# Tuning a minibinder against a Bacillales pullulanase

Target, a pullulanase from Bacillales (possibly a single domain): MIKITEFTVEKINDPFGILTGDRYEYMLELDVPEDDELYTETGVSVKVIFRVEDGNRGIVKYDLMDKATSQPMDFELEDDEYAAIESFCLSNLPEEA

Starting minibinder, 74 residues: PKELIRKLKMMTASAQEKALRDLVKEGMSKEDALEIAEEAFVDVYGAGYEDNPKIIALLRERIKEYVEKLYENQ

Predicted structure:
Amino acid sequence: MIKITEFTVEKINDPFGILTGDRYEYMLELDVPEDDELYTETGVSVKVIFRVEDGNRGIVKYDLMDKATSQPMDFELEDDEYAAIESFCLSNLPEEA
Amino acid sequence: PKELIRKLKMMTASAQEKALRDLVKEGMSKEDALEIAEEAFVDVYGAGYEDNPKIIALLRERIKEYVEKLYENQ
């Protein structure tokens, strides 16, 4: 049972002109139970690339890292963890005018 | 180069772009800057397009142009 304790979100500006739709970059801080494989003493951060394109919304990629050191963690999110993060990203997209 | 690329991939896209500009100002060679930019920017902007080689090729061409402009306007 992971908990997202803090986050930032930034719309990615595409200087290369290749993206269709919008992409958002989330930096999430997780509180992970001690009995979870993802647990670290200092915490876990997740970088998420989230796409919004004509009714398609979802995670394009994610990267797990140790919050204190920013060292990559070679783990995969379980299905319920992935779904929780995806739902969080869906709920927190900045408004577009 | 390998360790720097790994560090850059964990940064936000805006921080990656700033870091690259700083490295160019510090005297990094164009060849090294291109290698770093391709690895970092393809990771961010090419995500989800791995099965579309036309888009990836265009992205790599645009990254090359981006890097070359950094050296033109120093």

The site combined a patch of target strands, bearing Glu25, Lys47, Lys61 and Met65, with loops around target Phe16 and Pro72. The binder faced it with four helices and their connecting loops. All structures and binding changes here were computed rather than measured. Below, target residues are labelled as such, and all others belong to the binder.

## The binder's loops and flanking helices

The first mutant combined p.Met11Glu and p.Tyr49Gln. Met11 had made a backbone hydrogen bond to target Lys47, and Tyr49 had rested on target Leu19. Predicted affinity showed no real departure from the start, which remained the running best. Glu11 kept the bond, as suits a main-chain interaction. Gln49 only grazed target Arg23, to which Val44 and Ala47 lost their backbone bonds.

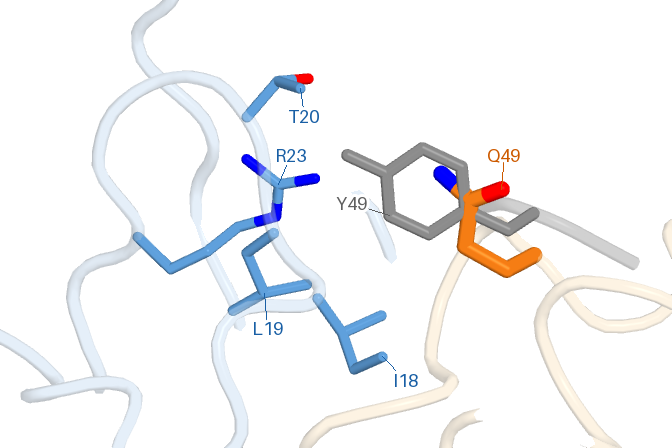
The p.Tyr49Gln substitution, old side chain gray and new orange, with target Ile18, Leu19, Thr20 and Arg23 in blue. The close-ups each come from a single predicted structure, whose polar contacts are dashed; the discussion ignores those that don't recur across predictions.

Next came p.Lys9Trp and p.Ala47Asp. The old backbones had bonded to target Lys47 and Arg23 respectively, and Ala47 had also touched target Lys61. Applied to the running best, the pair disfavored modelled binding. Those contacts survived and Trp9 reached target Asp63 and Pro72, but Met10 shifted from target Asp63 to target Ser70, perhaps crowded by the indole.

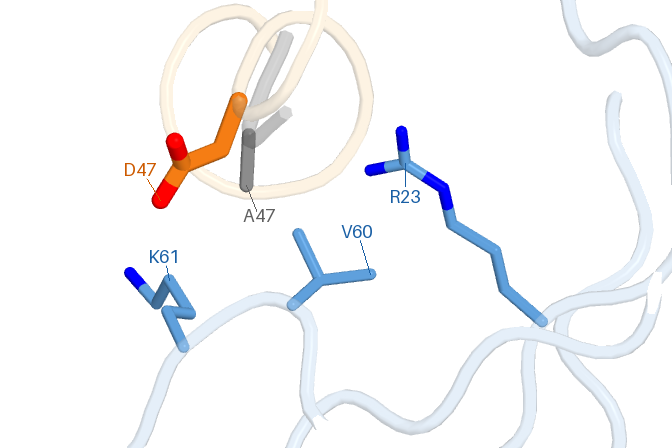
The p.Ala47Asp substitution beside target Arg23, Val60 and Lys61.

Another mutant joined p.Met10Ile, p.Asp43Ile and p.Ala47Asn. Met10 had lain against target Asp63 and Met65, and Asp43 had formed a salt bridge with target Lys61, which Ala47 also touched. The computed result was a loss of binding. Ile10 met target Met65 and Ser70, Ile43 could not pair with a charge, and Asn47 lost the backbone bond to target Arg23. The missing polar contacts plausibly contributed.

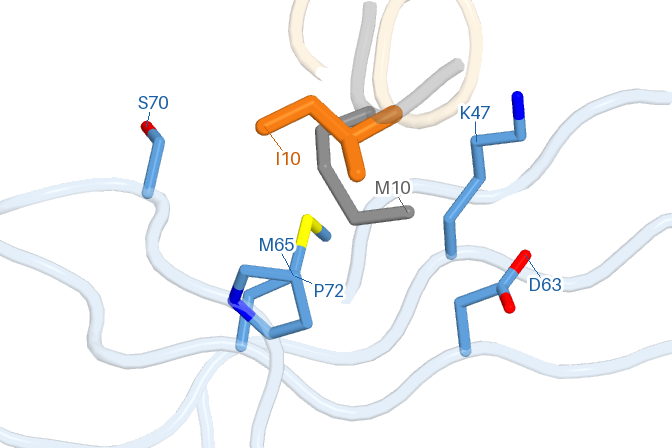
The p.Met10Ile substitution among target Asp63, Met65, Ser70 and Pro72.

The substitutions p.Thr12Asp, p.Val44Asp and p.Ala47Tyr replaced a threonine lying on target Glu25 and Met27 and two residues whose backbones bonded to target Arg23. With them, predicted affinity fell steeply, and no reliable complex emerged. Carboxylates near target Glu25 may have been repelled, or the tyrosine may have lacked room.

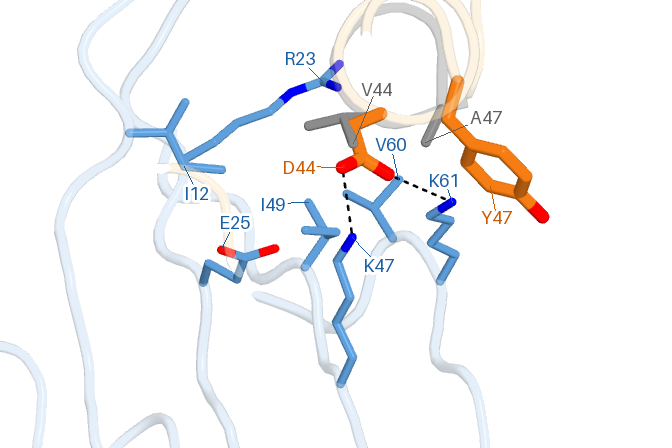
The p.Val44Asp and p.Ala47Tyr substitutions with target Arg23, Glu25, Ile49 and Lys61.

Then came p.Arg6Phe, p.Leu59Met and p.Ile63Tyr. Arg6 had touched target Pro72, Leu59 target Phe16 and Ile18, and Ile63 target Phe16. This mutant was expected to lose much affinity, and its placement was uncertain. Reshaping two side chains around one aromatic ring may have spoiled a close fit.

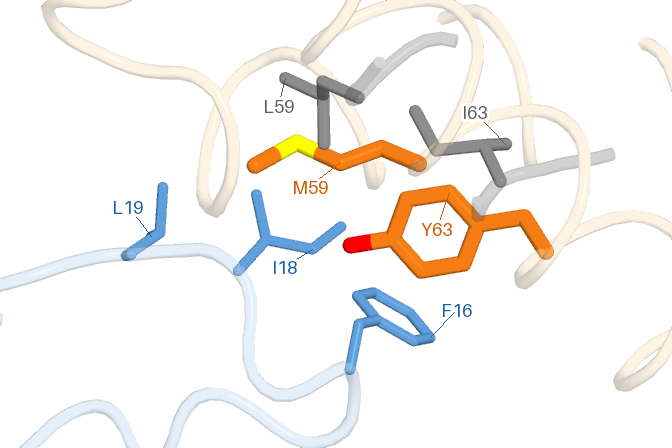
The p.Leu59Met and p.Ile63Tyr substitutions with target Phe16, Ile18 and Leu19.

The set p.Lys7Arg, p.Leu8Ile and p.Ile55Arg altered two residues without stable target contacts and one, Ile55, that brushed target Ile18. Predicted affinity improved, making this the running best. Arg55 hydrogen-bonded to the backbone of target Ile18, Arg7 grazed target Thr69, and Ile8 stayed uninvolved. Tyr49 and Asp43 gained packing against target Thr20 and Lys61 respectively. Arginine's long reach to a loop carbonyl was a likely, though unisolated, cause.

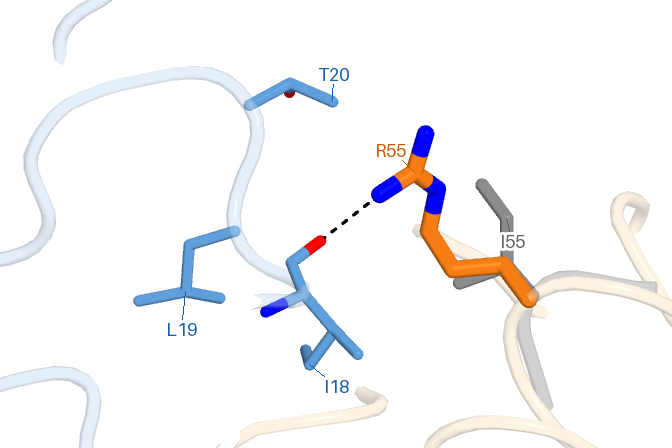
The p.Ile55Arg substitution beside target Ile18, Leu19 and Thr20.

## Helix 3, the loops and their neighbors

On that background came p.Met11Tyr, p.Asp43Gln and p.Gly46Trp. Met11 had bonded to target Lys47, Asp43 had paired with target Lys61, and Gly46 had no regular partner. Together they were predicted to disfavor binding. Tyr11 kept the backbone bond and Trp46 found no partner. Gln43 reduced the salt bridge to a hydrogen bond, suggesting that the charge was useful despite nearby target Asp63, although losing glycine could also have mattered.

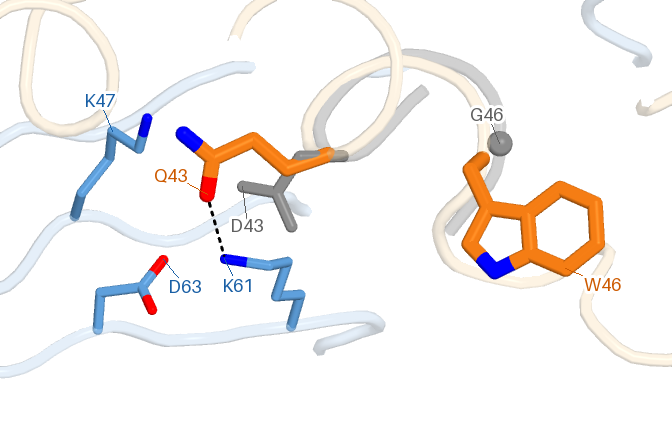
The p.Asp43Gln and p.Gly46Trp substitutions with target Lys47, Lys61 and Asp63.

The next mutant carried p.Ala47Lys, p.Tyr49Phe and p.Leu59Gly. Ala47 had contacted target Arg23 and Lys61, Tyr49 had touched target Leu19 and hydrogen-bonded to target Thr20, and Leu59 had covered target Phe16 and Ile18. The modelled result was a large loss of binding, without a dependable pose. A lysine among positive charges, a missing hydroxyl and a helix-weakening glycine were all possible causes.

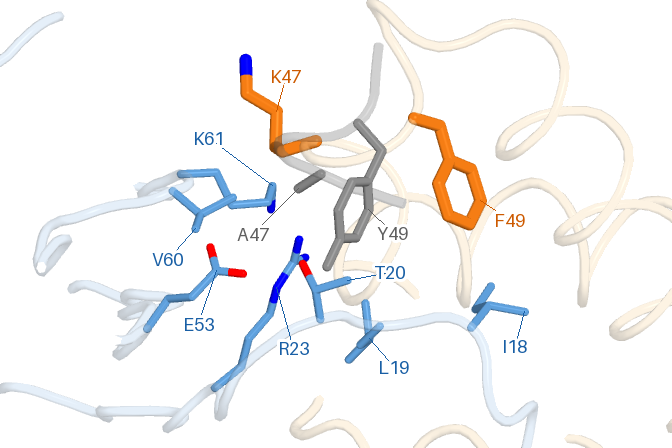
The p.Tyr49Phe and p.Ala47Lys substitutions with target Leu19, Thr20, Arg23 and Lys61.

The trio p.Gln16Asn, p.Tyr49Asn and p.Leu59Ile changed a glutamine skimming target Lys47 and the same two partners of the target's Phe16 loop. With these, computed affinity fell sharply, and the binder could not be placed reliably. Since Gln49 had been tolerated and every mutant altering Leu59 fared badly, leucine's shape may have mattered.

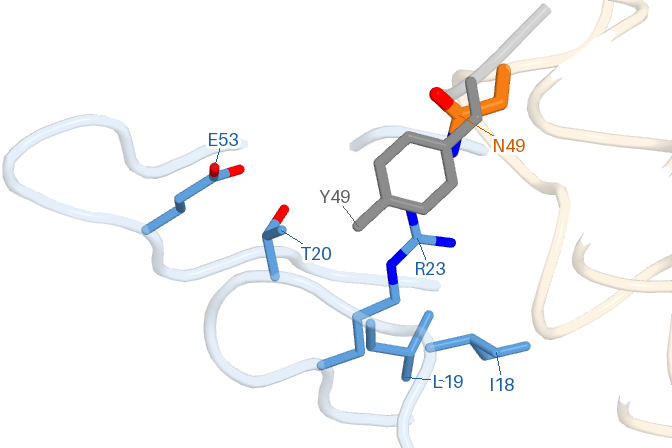
The p.Tyr49Asn substitution near target Ile18, Leu19, Thr20 and Arg23.

## Helix 2 and the loop before it

The adjacent substitutions p.Met11Gly, p.Thr12Asn and p.Ala13Asp altered a stretch that had bonded through its backbone to target Lys47 and Glu25 and rested on target Met27. The mutant was expected to lose considerable affinity. Gly11 and Asn12 made only glancing contacts, while Asp13 kept its bond but sat near target Glu10. A looser loop and charge repulsion were plausible reasons.

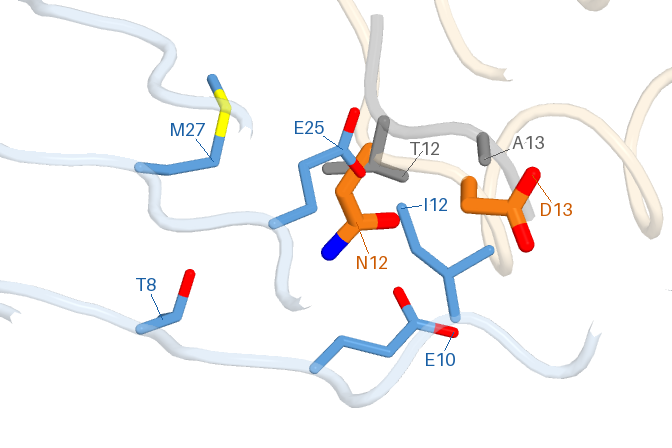
The p.Thr12Asn and p.Ala13Asp substitutions with target Glu10, Glu25 and Met27.

The lone substitution p.Lys18Arg changed a residue with no lasting target contact. Predicted affinity stayed about level with the running best, so lysine was retained. Arginine also found no partner, which probably explained the indifference.

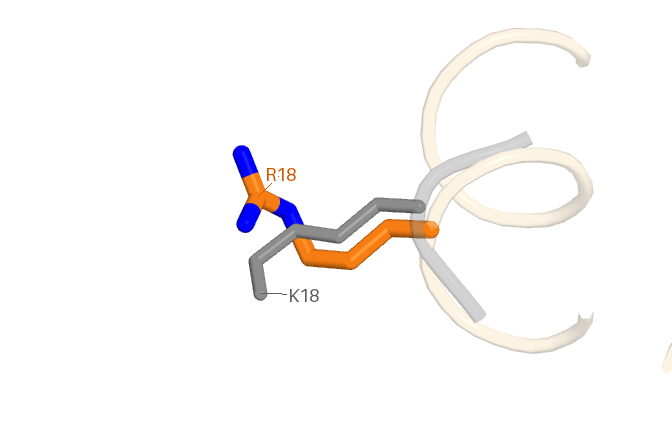
The p.Lys18Arg substitution, with no target residue near enough to draw.

## Across the target's strands

In helix 3, p.Val44Leu replaced a valine whose backbone had bonded to target Arg23. Applied to the running best, it favored predicted binding and was kept. Leu44 reached target Ile49 and Met10 gained target Pro72, although hydrogen bonds to target Glu10, Asn13 and Arg23 were lost from positions 14, 45 and 44 respectively. The longer side chain's hydrophobic contact apparently outweighed them.

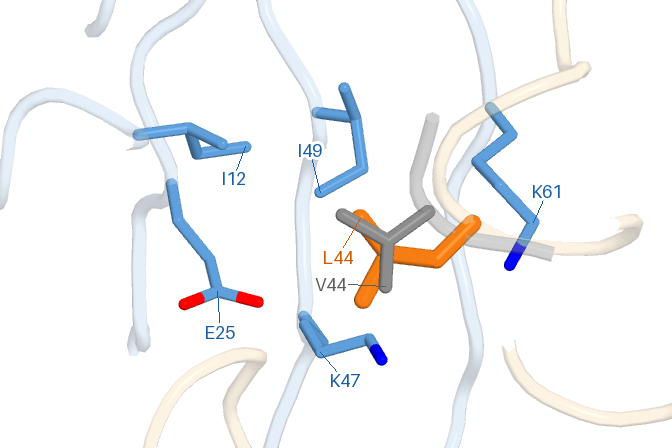
The p.Val44Leu substitution among target Ile12, Glu25, Lys47 and Ile49.

Next were p.Ser14Thr, p.Glu17Gln and p.Glu38Ile. Ser14 had brushed target Glu10, Glu17 had brushed target Pro15, and Glu38 had no consistent partner. The result was an improvement in modelled binding, and all three were carried forward. Their own contacts were unchanged, while Ala47 gained target Val60. Removing negative charge may have suited this acidic target, but the contacts offered little explanation.

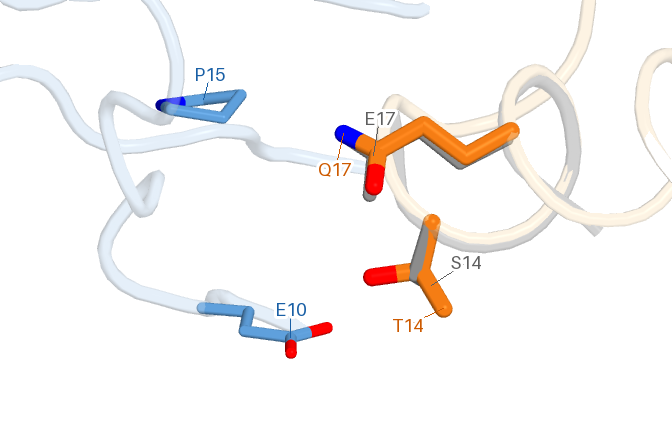
The p.Ser14Thr and p.Glu17Gln substitutions with target Glu10 and Pro15.

## Helix 1 and the patch around target Met65

The pair p.Met10Ser and p.Thr12Ser shortened residues that had covered target Asp63, Met65 and Pro72, and target Glu25 and Met27, respectively. With them, predicted affinity fell a long way. Both serines made only faint contact, and the lost packing probably outweighed hydrogen bonds regained elsewhere.

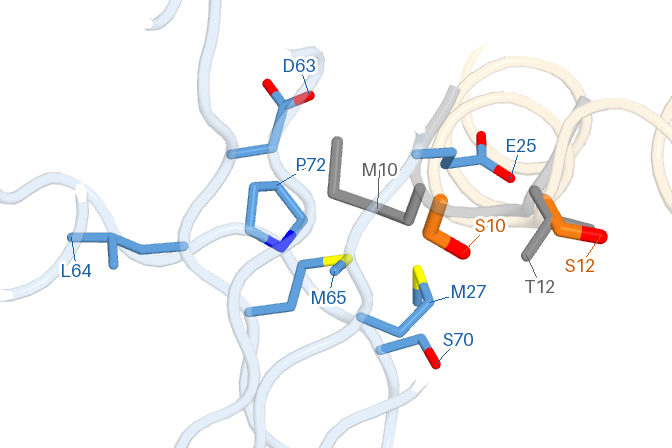
The p.Met10Ser and p.Thr12Ser substitutions with target Glu25, Met27, Met65 and Pro72.

Another pair, p.Met10Val and p.Asn52Asp, changed the same methionine and a loop residue without stable target contacts. This mutant was predicted to gain affinity and became the running best. Val10 held target Met65 and Pro72 but left target Asp63, Asp52 remained unengaged, and Arg6 gained a salt bridge with target Asp74. A compact hydrophobic residue may have let helix 1 settle better.

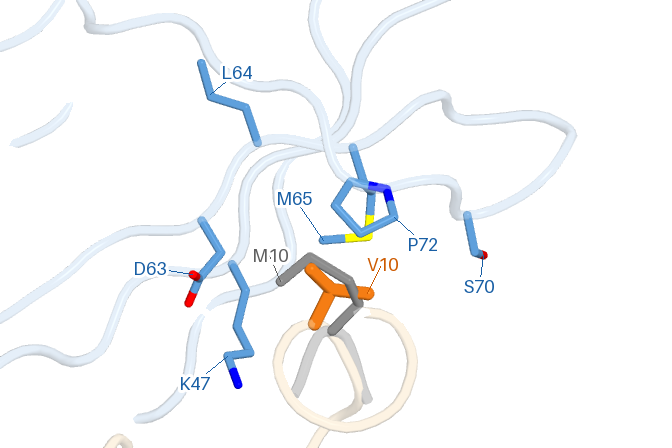
The p.Met10Val substitution among target Asp63, Met65 and Pro72.

The reversions p.Arg7Lys, p.Val10Met and p.Gln17Glu followed. Arg7 had by then hydrogen-bonded to target Gln71, Val10 had touched target Met65 and Pro72, and Gln17 had grazed target Pro15. Computed affinity declined from the running best. Met10 regained target Asp63, but Lys7 lost its partner, and contacts with target Asp74, Ile49 and Val60 disappeared, which likely accounted for the decline.

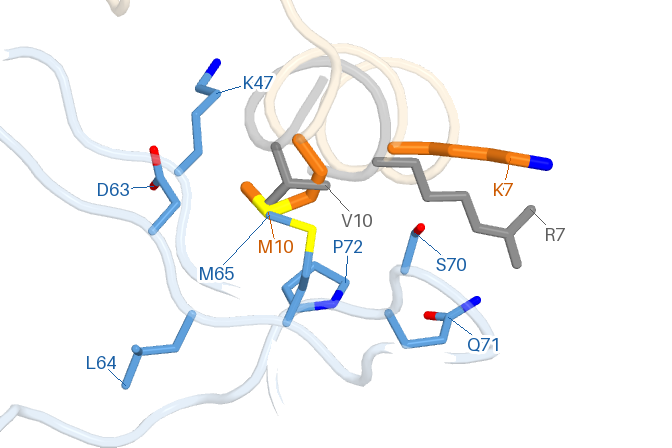
The p.Val10Met and p.Arg7Lys substitutions with target Asp63, Met65, Gln71 and Pro72.

A related mutant combined p.Arg7Lys and p.Val10Met with p.Leu44Gln, replacing the leucine against target Ile49. This set disfavored predicted binding. Gln44 hydrogen-bonded to target Glu25 and Lys47, and Lys7 to the backbone of target Thr69, but Arg6 again lost its salt bridge. The new bonds seemingly did not repay the lost charge pair and hydrophobic packing.

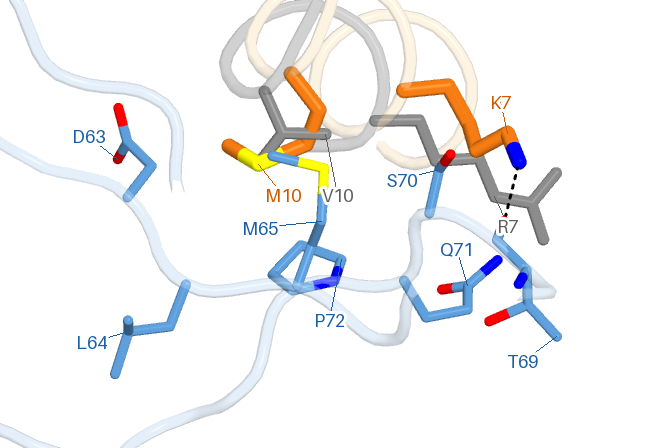
The p.Val10Met and p.Arg7Lys substitutions with target Met65, Thr69, Gln71 and Pro72.

## The whole interface

The overall best design carried p.Lys7Arg, p.Leu8Ile, p.Met10Val, p.Ser14Thr, p.Glu17Gln, p.Glu38Ile, p.Val44Leu, p.Asn52Asp and p.Ile55Arg. It was predicted to bind far better than the start, with a confidently modelled interface.

Final sequence: PKELIRRIKVMTATAQQKALRDLVKEGMSKEDALEIAIEAFVDLYGAGYEDDPKRIALLRERIKEYVEKLYENQ

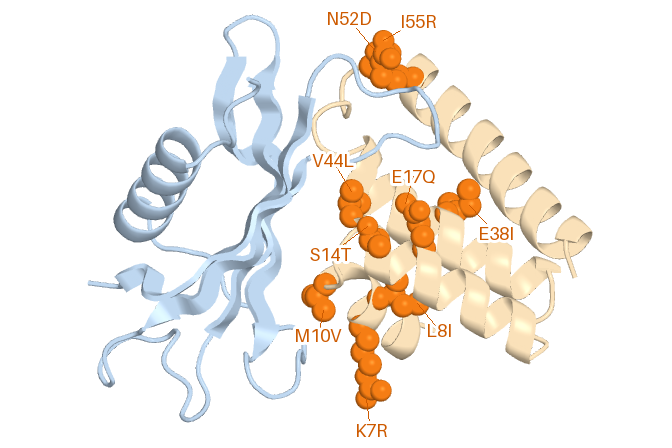
The final complex, target pale blue and binder pale orange, with side chains that differ from the start as orange spheres.

The predictions favored a largely hydrophobic cradle for target Phe16 and Ile18, built from Phe41, Tyr45, Leu58, Leu59, Ile63 and Tyr66. Around it, Tyr49, Arg55 and Arg62 hydrogen-bonded to the target loop's backbone. Over the strands, they favored backbone bonds from positions 9, 11, 13 and 47, threonine at 12, an acid at 43 for target Lys61, and leucine at 44 for target Ile49, the only gain traced to a single substitution. On helix 1, they favored valine at 10 and arginines at 6 and 7, reaching target Asp74 and Gln71.

The predictions disfavored mutants that replaced Leu59 or Thr12, enlarged Ala47, neutralized Asp43, put polar residues at 10 or 44, or brought acids near target Glu10 and Glu25. Each of those cautions rested on combined substitutions, so none fixed the blame on one residue.